Side-chain edits in a minibinder against UPF0102 protein AXF11_02725

The target was UPF0102 protein AXF11_02725, with the sequence: MGKLRNNREIGFKYEEIAKKYLILRGLTYVESNFSSRYGEIDLIFKDVKNGEMLVFVEVKYRKNDFFGKAIEMVTKEKQNKILATSQVYILKNKWNSGIRYDIIGIDSFSNNIRWIKNAF

The starting design was a minibinder of 69 residues: SERIRQLRKQLRRLANAIAFLAKMMGEAAREGSEGGKKVYKYLKELRDNAKRMYARTFKQLQAQIAAEQ

Predicted starting complex, target first:
């Protein structure tokens, strides 16, 4: 119970850090934690500077690892779940412009942030 | 060019999504239940929308290639 609550609270913390980071870098926030029966998407943004792009963001964080080594590729299974869930969002919102999938990696020890645009 | 690379990546992502949705449709069809039939129909709607996006993106790629010749 307490361990599960602490893990969820830690995840919220890093999602908020990623959200603020992306807003400061010029993305327009849309929503957080969109879920479907197929999976979940951490953050959704729009990027209006390079055409109107819908940006689906996965937030990754690691304890006690350096940023470059700690940020592993999102697994193929997780990618498929994100792709399916994003199609739910796209259909629901009748989106017909560009889409992009980004990763925000956060080293929880140093709080270094890496933004990998169009990661998959 | 960068635009061509971006359009090719979009096509690969859409193809992956279409294949994954088709796999899930097959699983729903094998279930055979009333719930499975409803899931199949919904997945088909998602896959068909992704196929329309693929077709549109393919047209954009072909137009971009022609424009750069």
């Amino acid at each position: 119970m307490g361990k599960l609550r602490n893990n969820r609270e830690i995840g919220f913390k890093y999602e908020e850090i990623a959200k603020k980071y992306l807003i400061l870098r010029g993305l327009t926030y849309v929503e957080s934690n969109f879920s479907s029966r197929y999976g979940e998407i951490d953050l959704i943004f729009k990027d209006v500077k390079n055409g109107e792009m819908l940006v689906f963001v996965e937030v990754k964080y690691r304890k006690n690892d350096f940023f470059g080594k700690a940020i592993e590729m999102v697994t193929k299974e997780k990618q498929n779940k994100i792709l399916a869930t994003s199609q739910v969002y796209i259909l629901k919102n009748k989106w017909n412009s560009g889409i992009r999938y980004d990763i925000i990696g956060i080293d929880s020890f140093s709080n270094n942030i890496r933004w990998i645009k169009n990661a998959f | 060019s960068e635009r061509i690379r971006q359009l090719r990546k979009q096509l690969r992502r859409l193809a992956n999504a279409i294949a994954f949705l088709a796999k899930m449709m097959g699983e729903a069809a094998r279930e055979g239940s009333e719930g499975g039939k409803k899931v199949y129909k919904y997945l088909k709607e998602l896959r068909d929308n992704a196929k329309r996006m693929y077709a549109r993106t393919f047209k954009q790629l072909q137009a971009q290639i022609a424009a750069e010749q």

The site spanned helices, strands and loops of the target. The binder's first helix reached from target Asn118, Phe120 and Tyr101, past the helical Asn80 and Ala84, to the loop residue Tyr38. Its second helix also met Tyr38, then ran along target Gln87, Val88 and Leu91 toward Asn96 and Ile99. All structures and changes in binding described here were computed, and none was measured.

Round 1 made the edit K9A in the binder's first helix, and predicted binding was far stronger. Lys9 had lain against target Asn118 and Phe120 and hydrogen-bonded to the Asn118 backbone, while alanine held no lasting contact. Elsewhere, binder Gln10 gained a hydrogen bond to the backbone of target Ile99, binder Arg13 reached target Arg100, and binder Arg56 bonded to target Asn96. Removing a long, charged side chain may have let its neighbours settle more closely. This variant became the running best.

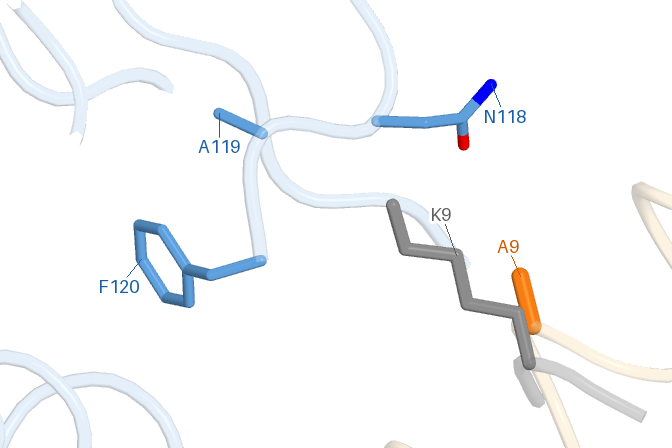
K9A beside target Asn118, Ala119 and Phe120, with the old side chain gray, the new one orange and target residues blue. The close-ups each come from a single predicted structure, whose polar contacts are dashed; the text goes by what most predictions agree on, which may be fewer bonds.

In round 2, L46P in the second helix ranked far lower than the running best. Proline touched target Val88 and Leu91, as leucine had, but contacts shifted elsewhere: binder Phe20 picked up target Lys81, for example, while binder Gln10 lost its backbone hydrogen bond and binder Glu45 left target Leu91. Proline lacks the amide hydrogen that a helix needs, so distortion was the likely cause. Leu46 stayed.

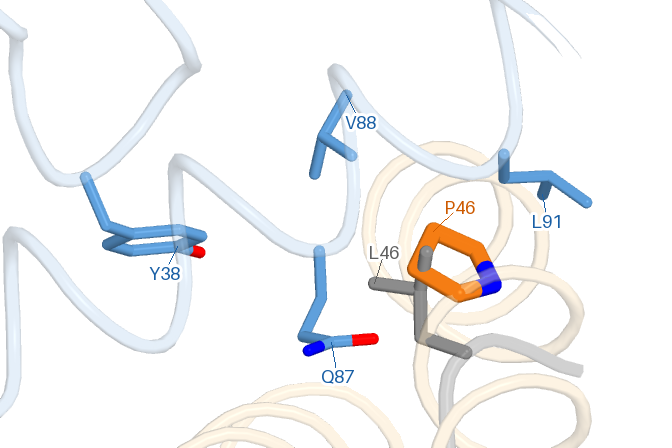
L46P with target Tyr38, Gln87, Val88 and Leu91.

Round 3 tried N49L, one turn along the same helix, and predicted binding was much weaker. Asn49 had rested against target Leu91, but the leucine variant could not be placed reliably on the target. A hydrophobic side chain might seem a natural partner for Leu91, and there were no new contacts to explain the result.

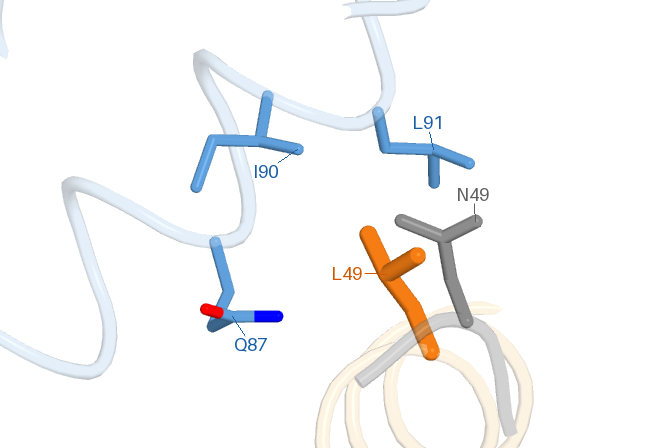
N49L near target Gln87, Ile90 and Leu91.

Q10M, in the first helix, ranked lower in round 4. Gln10 had touched target Gly98 and hydrogen-bonded to the backbone of target Ile99. Methionine lay against both without that bond, and binder Arg56 traded its hydrogen bond to target Asn96 for simple contact. In this design, the added packing apparently did not repay the lost polar interactions, and Gln10 was kept.

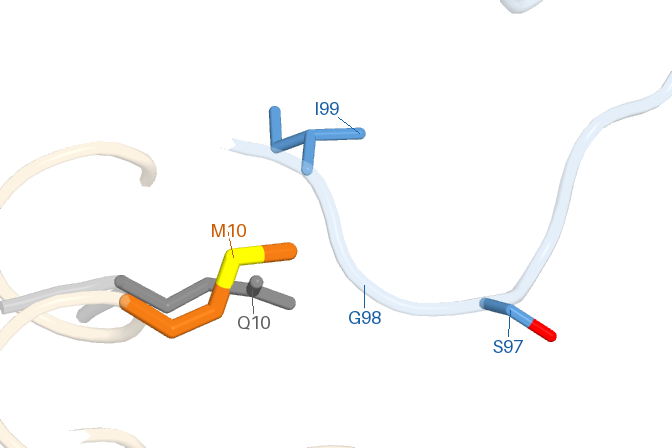
Q10M alongside target Ser97, Gly98 and Ile99.

Round 5 introduced M24L, late in the first helix, and the edit was predicted to be helpful. Both side chains sat against target Tyr38. Farther away, binder Gln6 gained contact with the target's Met53 and binder Leu14 with target Ile99, while binder Arg13 left target Arg100. Leucine is branched and less flexible than methionine, and may have seated the helix better against the aromatic ring. The running best now carried K9A and M24L.

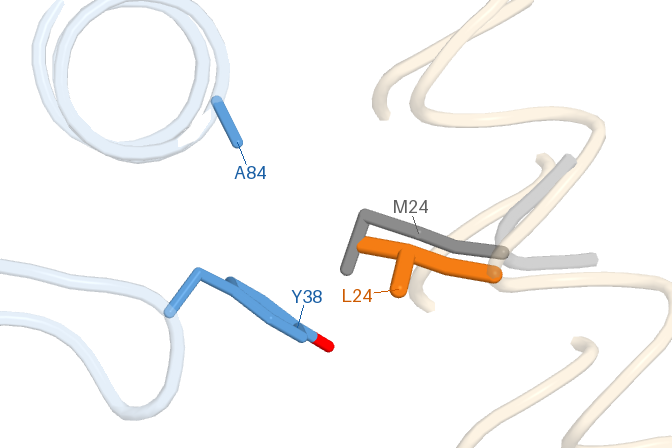
M24L with target Tyr38 and Ala84.

Round 6 made the opposite exchange in the second helix, L43M, which ranked far lower. Methionine kept leucine's contact with target Tyr38, but the contacts just gained by binder Gln6 and Leu14 disappeared. This suggested that side-chain shape around Tyr38 influenced how the distant end of the interface sat. The edit was dropped.

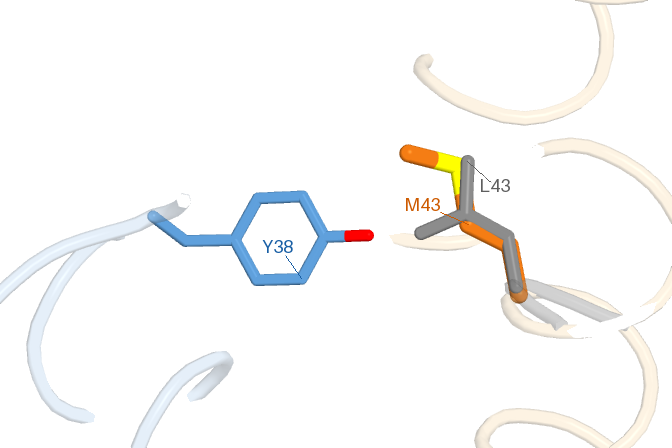
L43M next to target Tyr38.

With E45W in round 7, also in the second helix, predicted binding was far weaker. Tryptophan leaned on target Leu91 just as glutamate had, and the binder's Met53 gained contact with target Ile90. These contacts did not account for the loss, although a bulky ring system may have been poorly suited to the position.

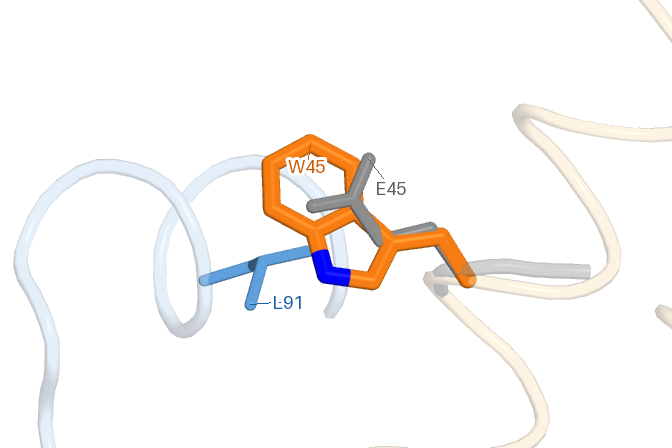
E45W next to target Leu91.

Round 8 placed A17W in the first helix and was predicted to be very harmful. Ala17 had only grazed target Leu83 and Gln87, and with tryptophan no dependable arrangement of the complex emerged. The space facing the target helix was probably too small for it, since light contact need not mean room to grow.

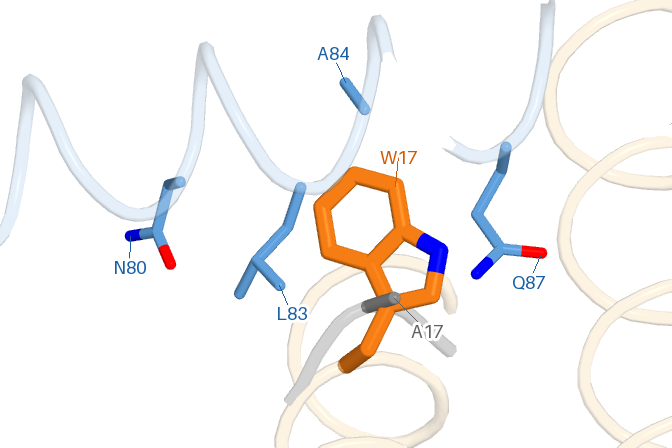
A17W among target Asn80, Leu83, Ala84 and Gln87.

The adjacent edit N16I, in round 9, left the ranking about the same. Asn16 had been at the edge of contact with target Lys76 and Leu83. Isoleucine settled against Leu83, a sensible hydrophobic pairing, but binder Leu14 lost target Ile99. The gain and the loss may have cancelled, and the running best was unchanged.

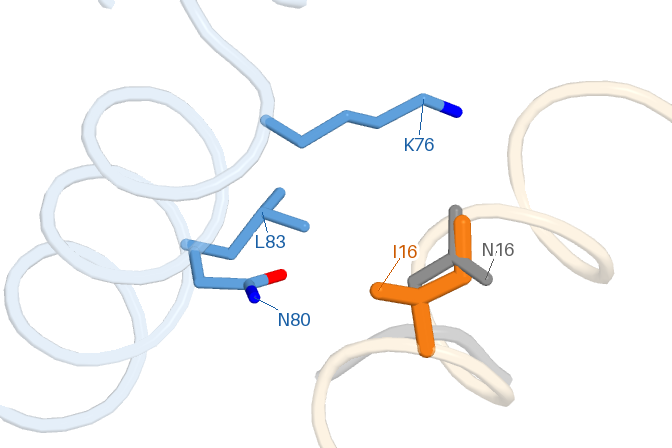
N16I with target Lys76, Asn80 and Leu83.

In round 10, R13S in the first helix ranked higher. Arg13 had lain against target Tyr101 and Phe120 and hydrogen-bonded to the Phe120 backbone. Serine gave up the packing against Phe120 but kept the bond and the Tyr101 contact. Binder Ala9 now reached target Asn118, and binder Leu46 reached target Gln87. A short polar side chain seemingly supplied the same bond while allowing a closer approach. R13S joined K9A and M24L in the running best.

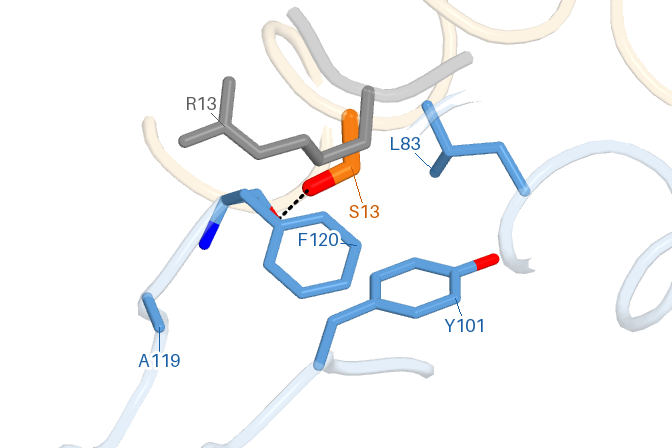
R13S among target Leu83, Tyr101, Ala119 and Phe120.

Round 11 tested A50R in the second helix, and predicted binding was much weaker. Ala50 had just brushed target Gln87, and the arginine variant had no trustworthy bound position. A long, charged side chain may simply not have fitted where the binder passed the target helix.

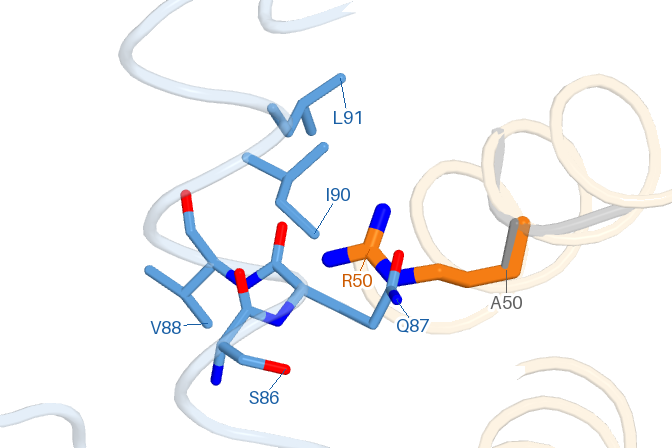
A50R, laid onto the earlier design's pose, with target Ser86, Gln87, Val88, Ile90 and Leu91.

F20S, in the first helix, was predicted to be harmless in round 12. Phe20 had covered target Asn80 and Ala84. Serine stayed in touch with Asn80 and hydrogen-bonded to its backbone, while binder Leu21 took over Ala84 and binder Ala17 closed against target Leu83 and Gln87. These gains plausibly made up for the missing ring, but brought no clear advantage, so Phe20 remained.

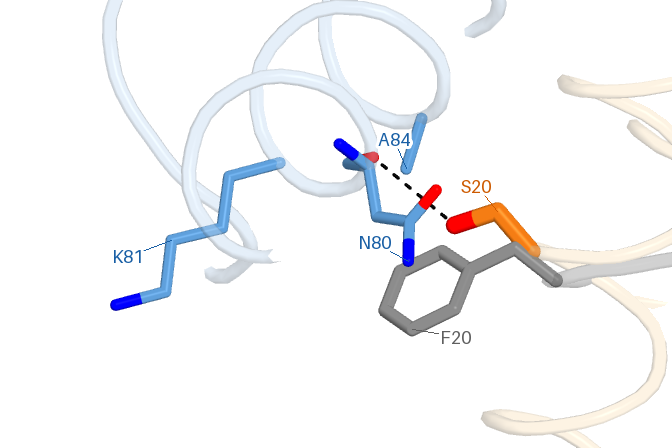
F20S beside target Asn80, Lys81 and Ala84.

Round 13 repeated Q10M, now with Leu24 and Ser13 in the binder, and it ranked about level with the running best. Methionine again lost the hydrogen bond to the backbone of target Ile99 while touching Gly98 and Ile99. This time binder Arg56 lost no bond, and the binder's Met53 gained target Ile90. The cost of the edit therefore seemed to depend on the surrounding design. It was not carried forward.

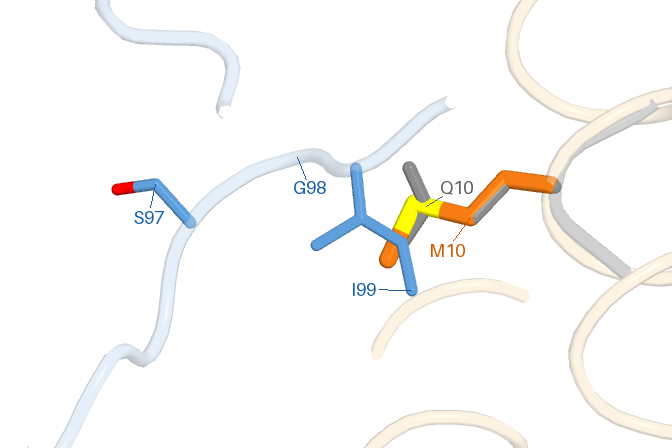
Q10M with target Ser97, Gly98 and Ile99.

In round 14, Y42F in the second helix left predicted binding essentially unchanged. Tyr42 had made only glancing contact with target Tyr38, Val88 and Leu91, whereas phenylalanine rested on Val88. Neither the hydroxyl nor the firmer hydrophobic contact appeared to matter much, and tyrosine was retained.

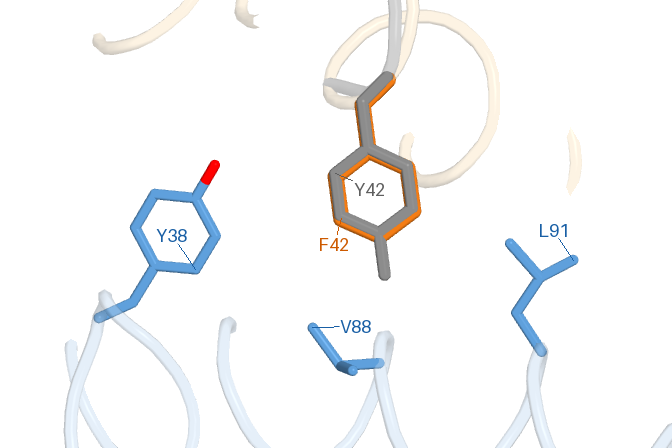
Y42F near target Tyr38, Val88 and Leu91.

Round 15 brought N49S, which ranked about the same and was not kept. Serine largely withdrew from target Leu91, where asparagine had packed, while binder Ala50 met target Gln87 and the binder's Met53 met target Trp95. Together with N49L on an earlier running best, this suggested that the position tolerated small polar residues better than a bulkier hydrophobic one.

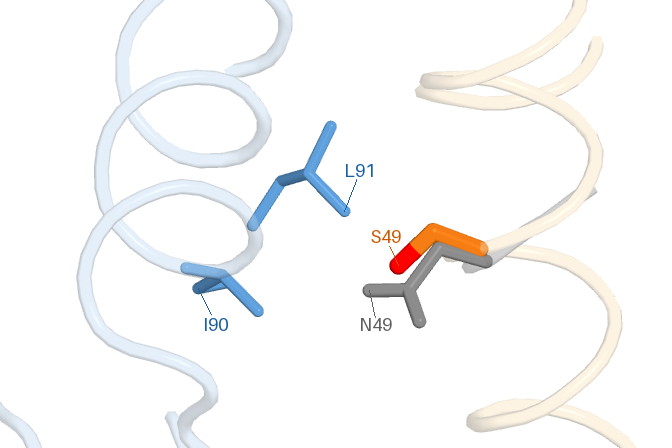
N49S beside target Ile90 and Leu91.

The charge reversal E45K, in round 16, was predicted to be neutral. Lysine lay along target Leu91 as glutamate had, so the sign of the charge seemed unimportant. Both offer a flexible carbon chain with a water-friendly tip, which may be what tryptophan lacked here. Glu45 stayed.

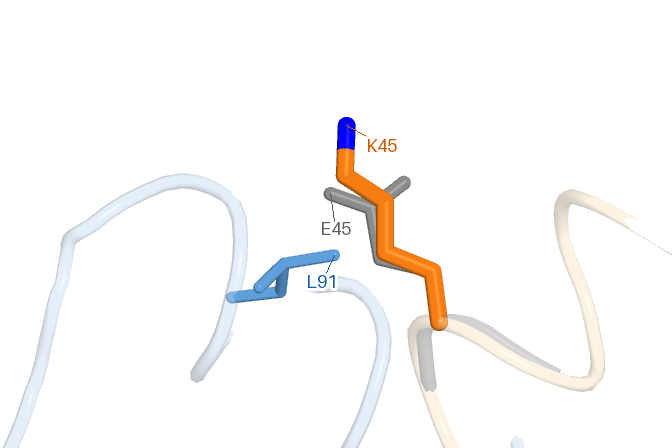
E45K with target Leu91.

Round 17 tried Q10E, and the ranking hardly moved. Glutamate preserved glutamine's contacts with target Gly98 and Ile99, including a hydrogen bond to the Ile99 backbone. A side chain of nearly the same shape apparently served as well despite its charge, and the running best kept Gln10.

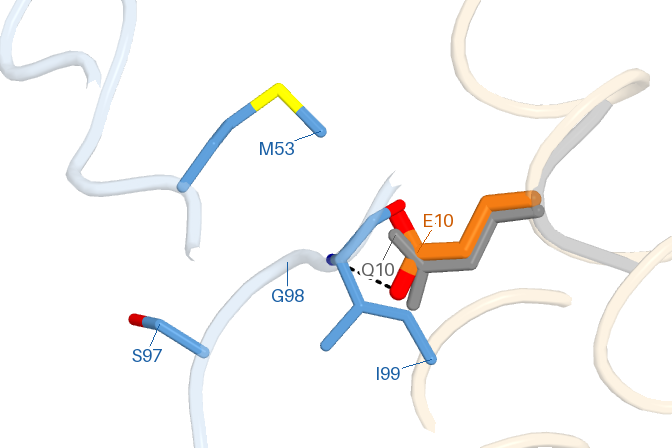
Q10E among target Met53, Ser97, Gly98 and Ile99.

With L24V in round 18, predicted binding was about as strong as before. The shorter valine no longer held leucine's contact with target Tyr38, and binder Leu21 lost target Gln87. The contacts did not explain why this cost so little. It did suggest that the earlier benefit of M24L owed more to replacing methionine than to a particular fit against the ring. Leu24 was retained.

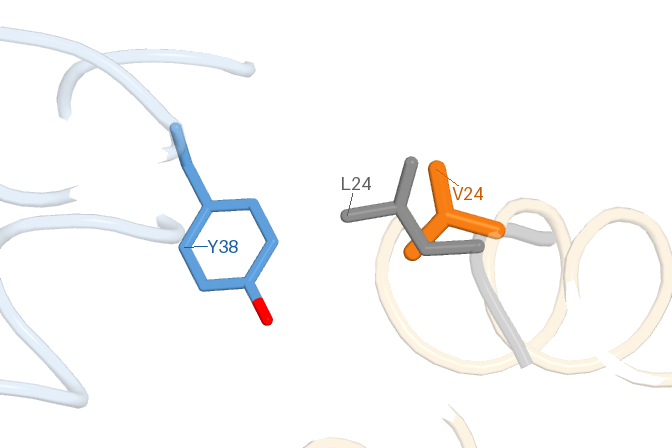
L24V next to target Tyr38.

The best design overall was that of round 10, which carried K9A, M24L and R13S, had a confidently predicted interface and ranked far higher than the start. Its sequence was: SERIRQLRAQLRSLANAIAFLAKLMGEAAREGSEGGKKVYKYLKELRDNAKRMYARTFKQLQAQIAAEQ

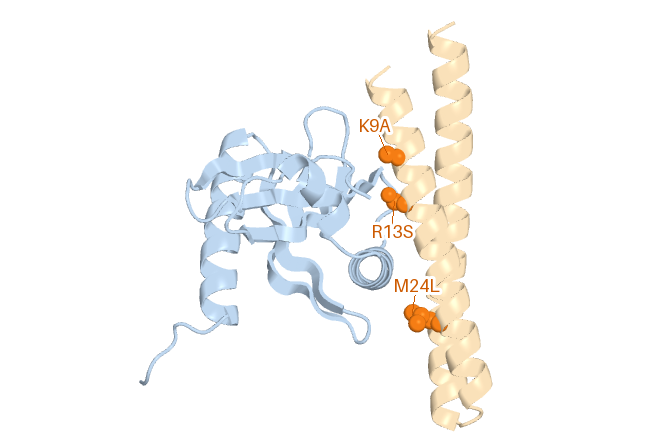
The whole final complex, with the target pale blue, the binder pale orange and side chains that differ from the start as orange spheres.

Along the binder's first helix, the predictions favored small side chains facing target Asn118, Phe120 and Tyr101: alanine at position 9, and at 13 a serine able to bond to the target backbone, in place of long basic residues. Binder Gln6, Gln10 and Leu14 completed that end, against target Met53, Asn118, Gly98 and Ile99. Glutamine or glutamate at 10 kept a backbone hydrogen bond, while methionine was at best neutral. Position 20 accepted either phenylalanine or serine. Near target Tyr38, leucine was favored over methionine at both 24 and 43, and valine also served at 24.

Along the second helix, the predictions favored Leu46 against target Gln87, Val88 and Leu91, flanked by a flexible residue of either charge at 45 and a small polar one at 49. Binder Met53 and Arg56 extended the interface to target Ile99 and Asn96, though neither was varied. The changes to avoid, all with much weaker predicted binding, were methionine at 43, tryptophan at 45, proline at 46, leucine at 49, and large side chains in place of binder Ala17 and Ala50, where the binder faced the target helix.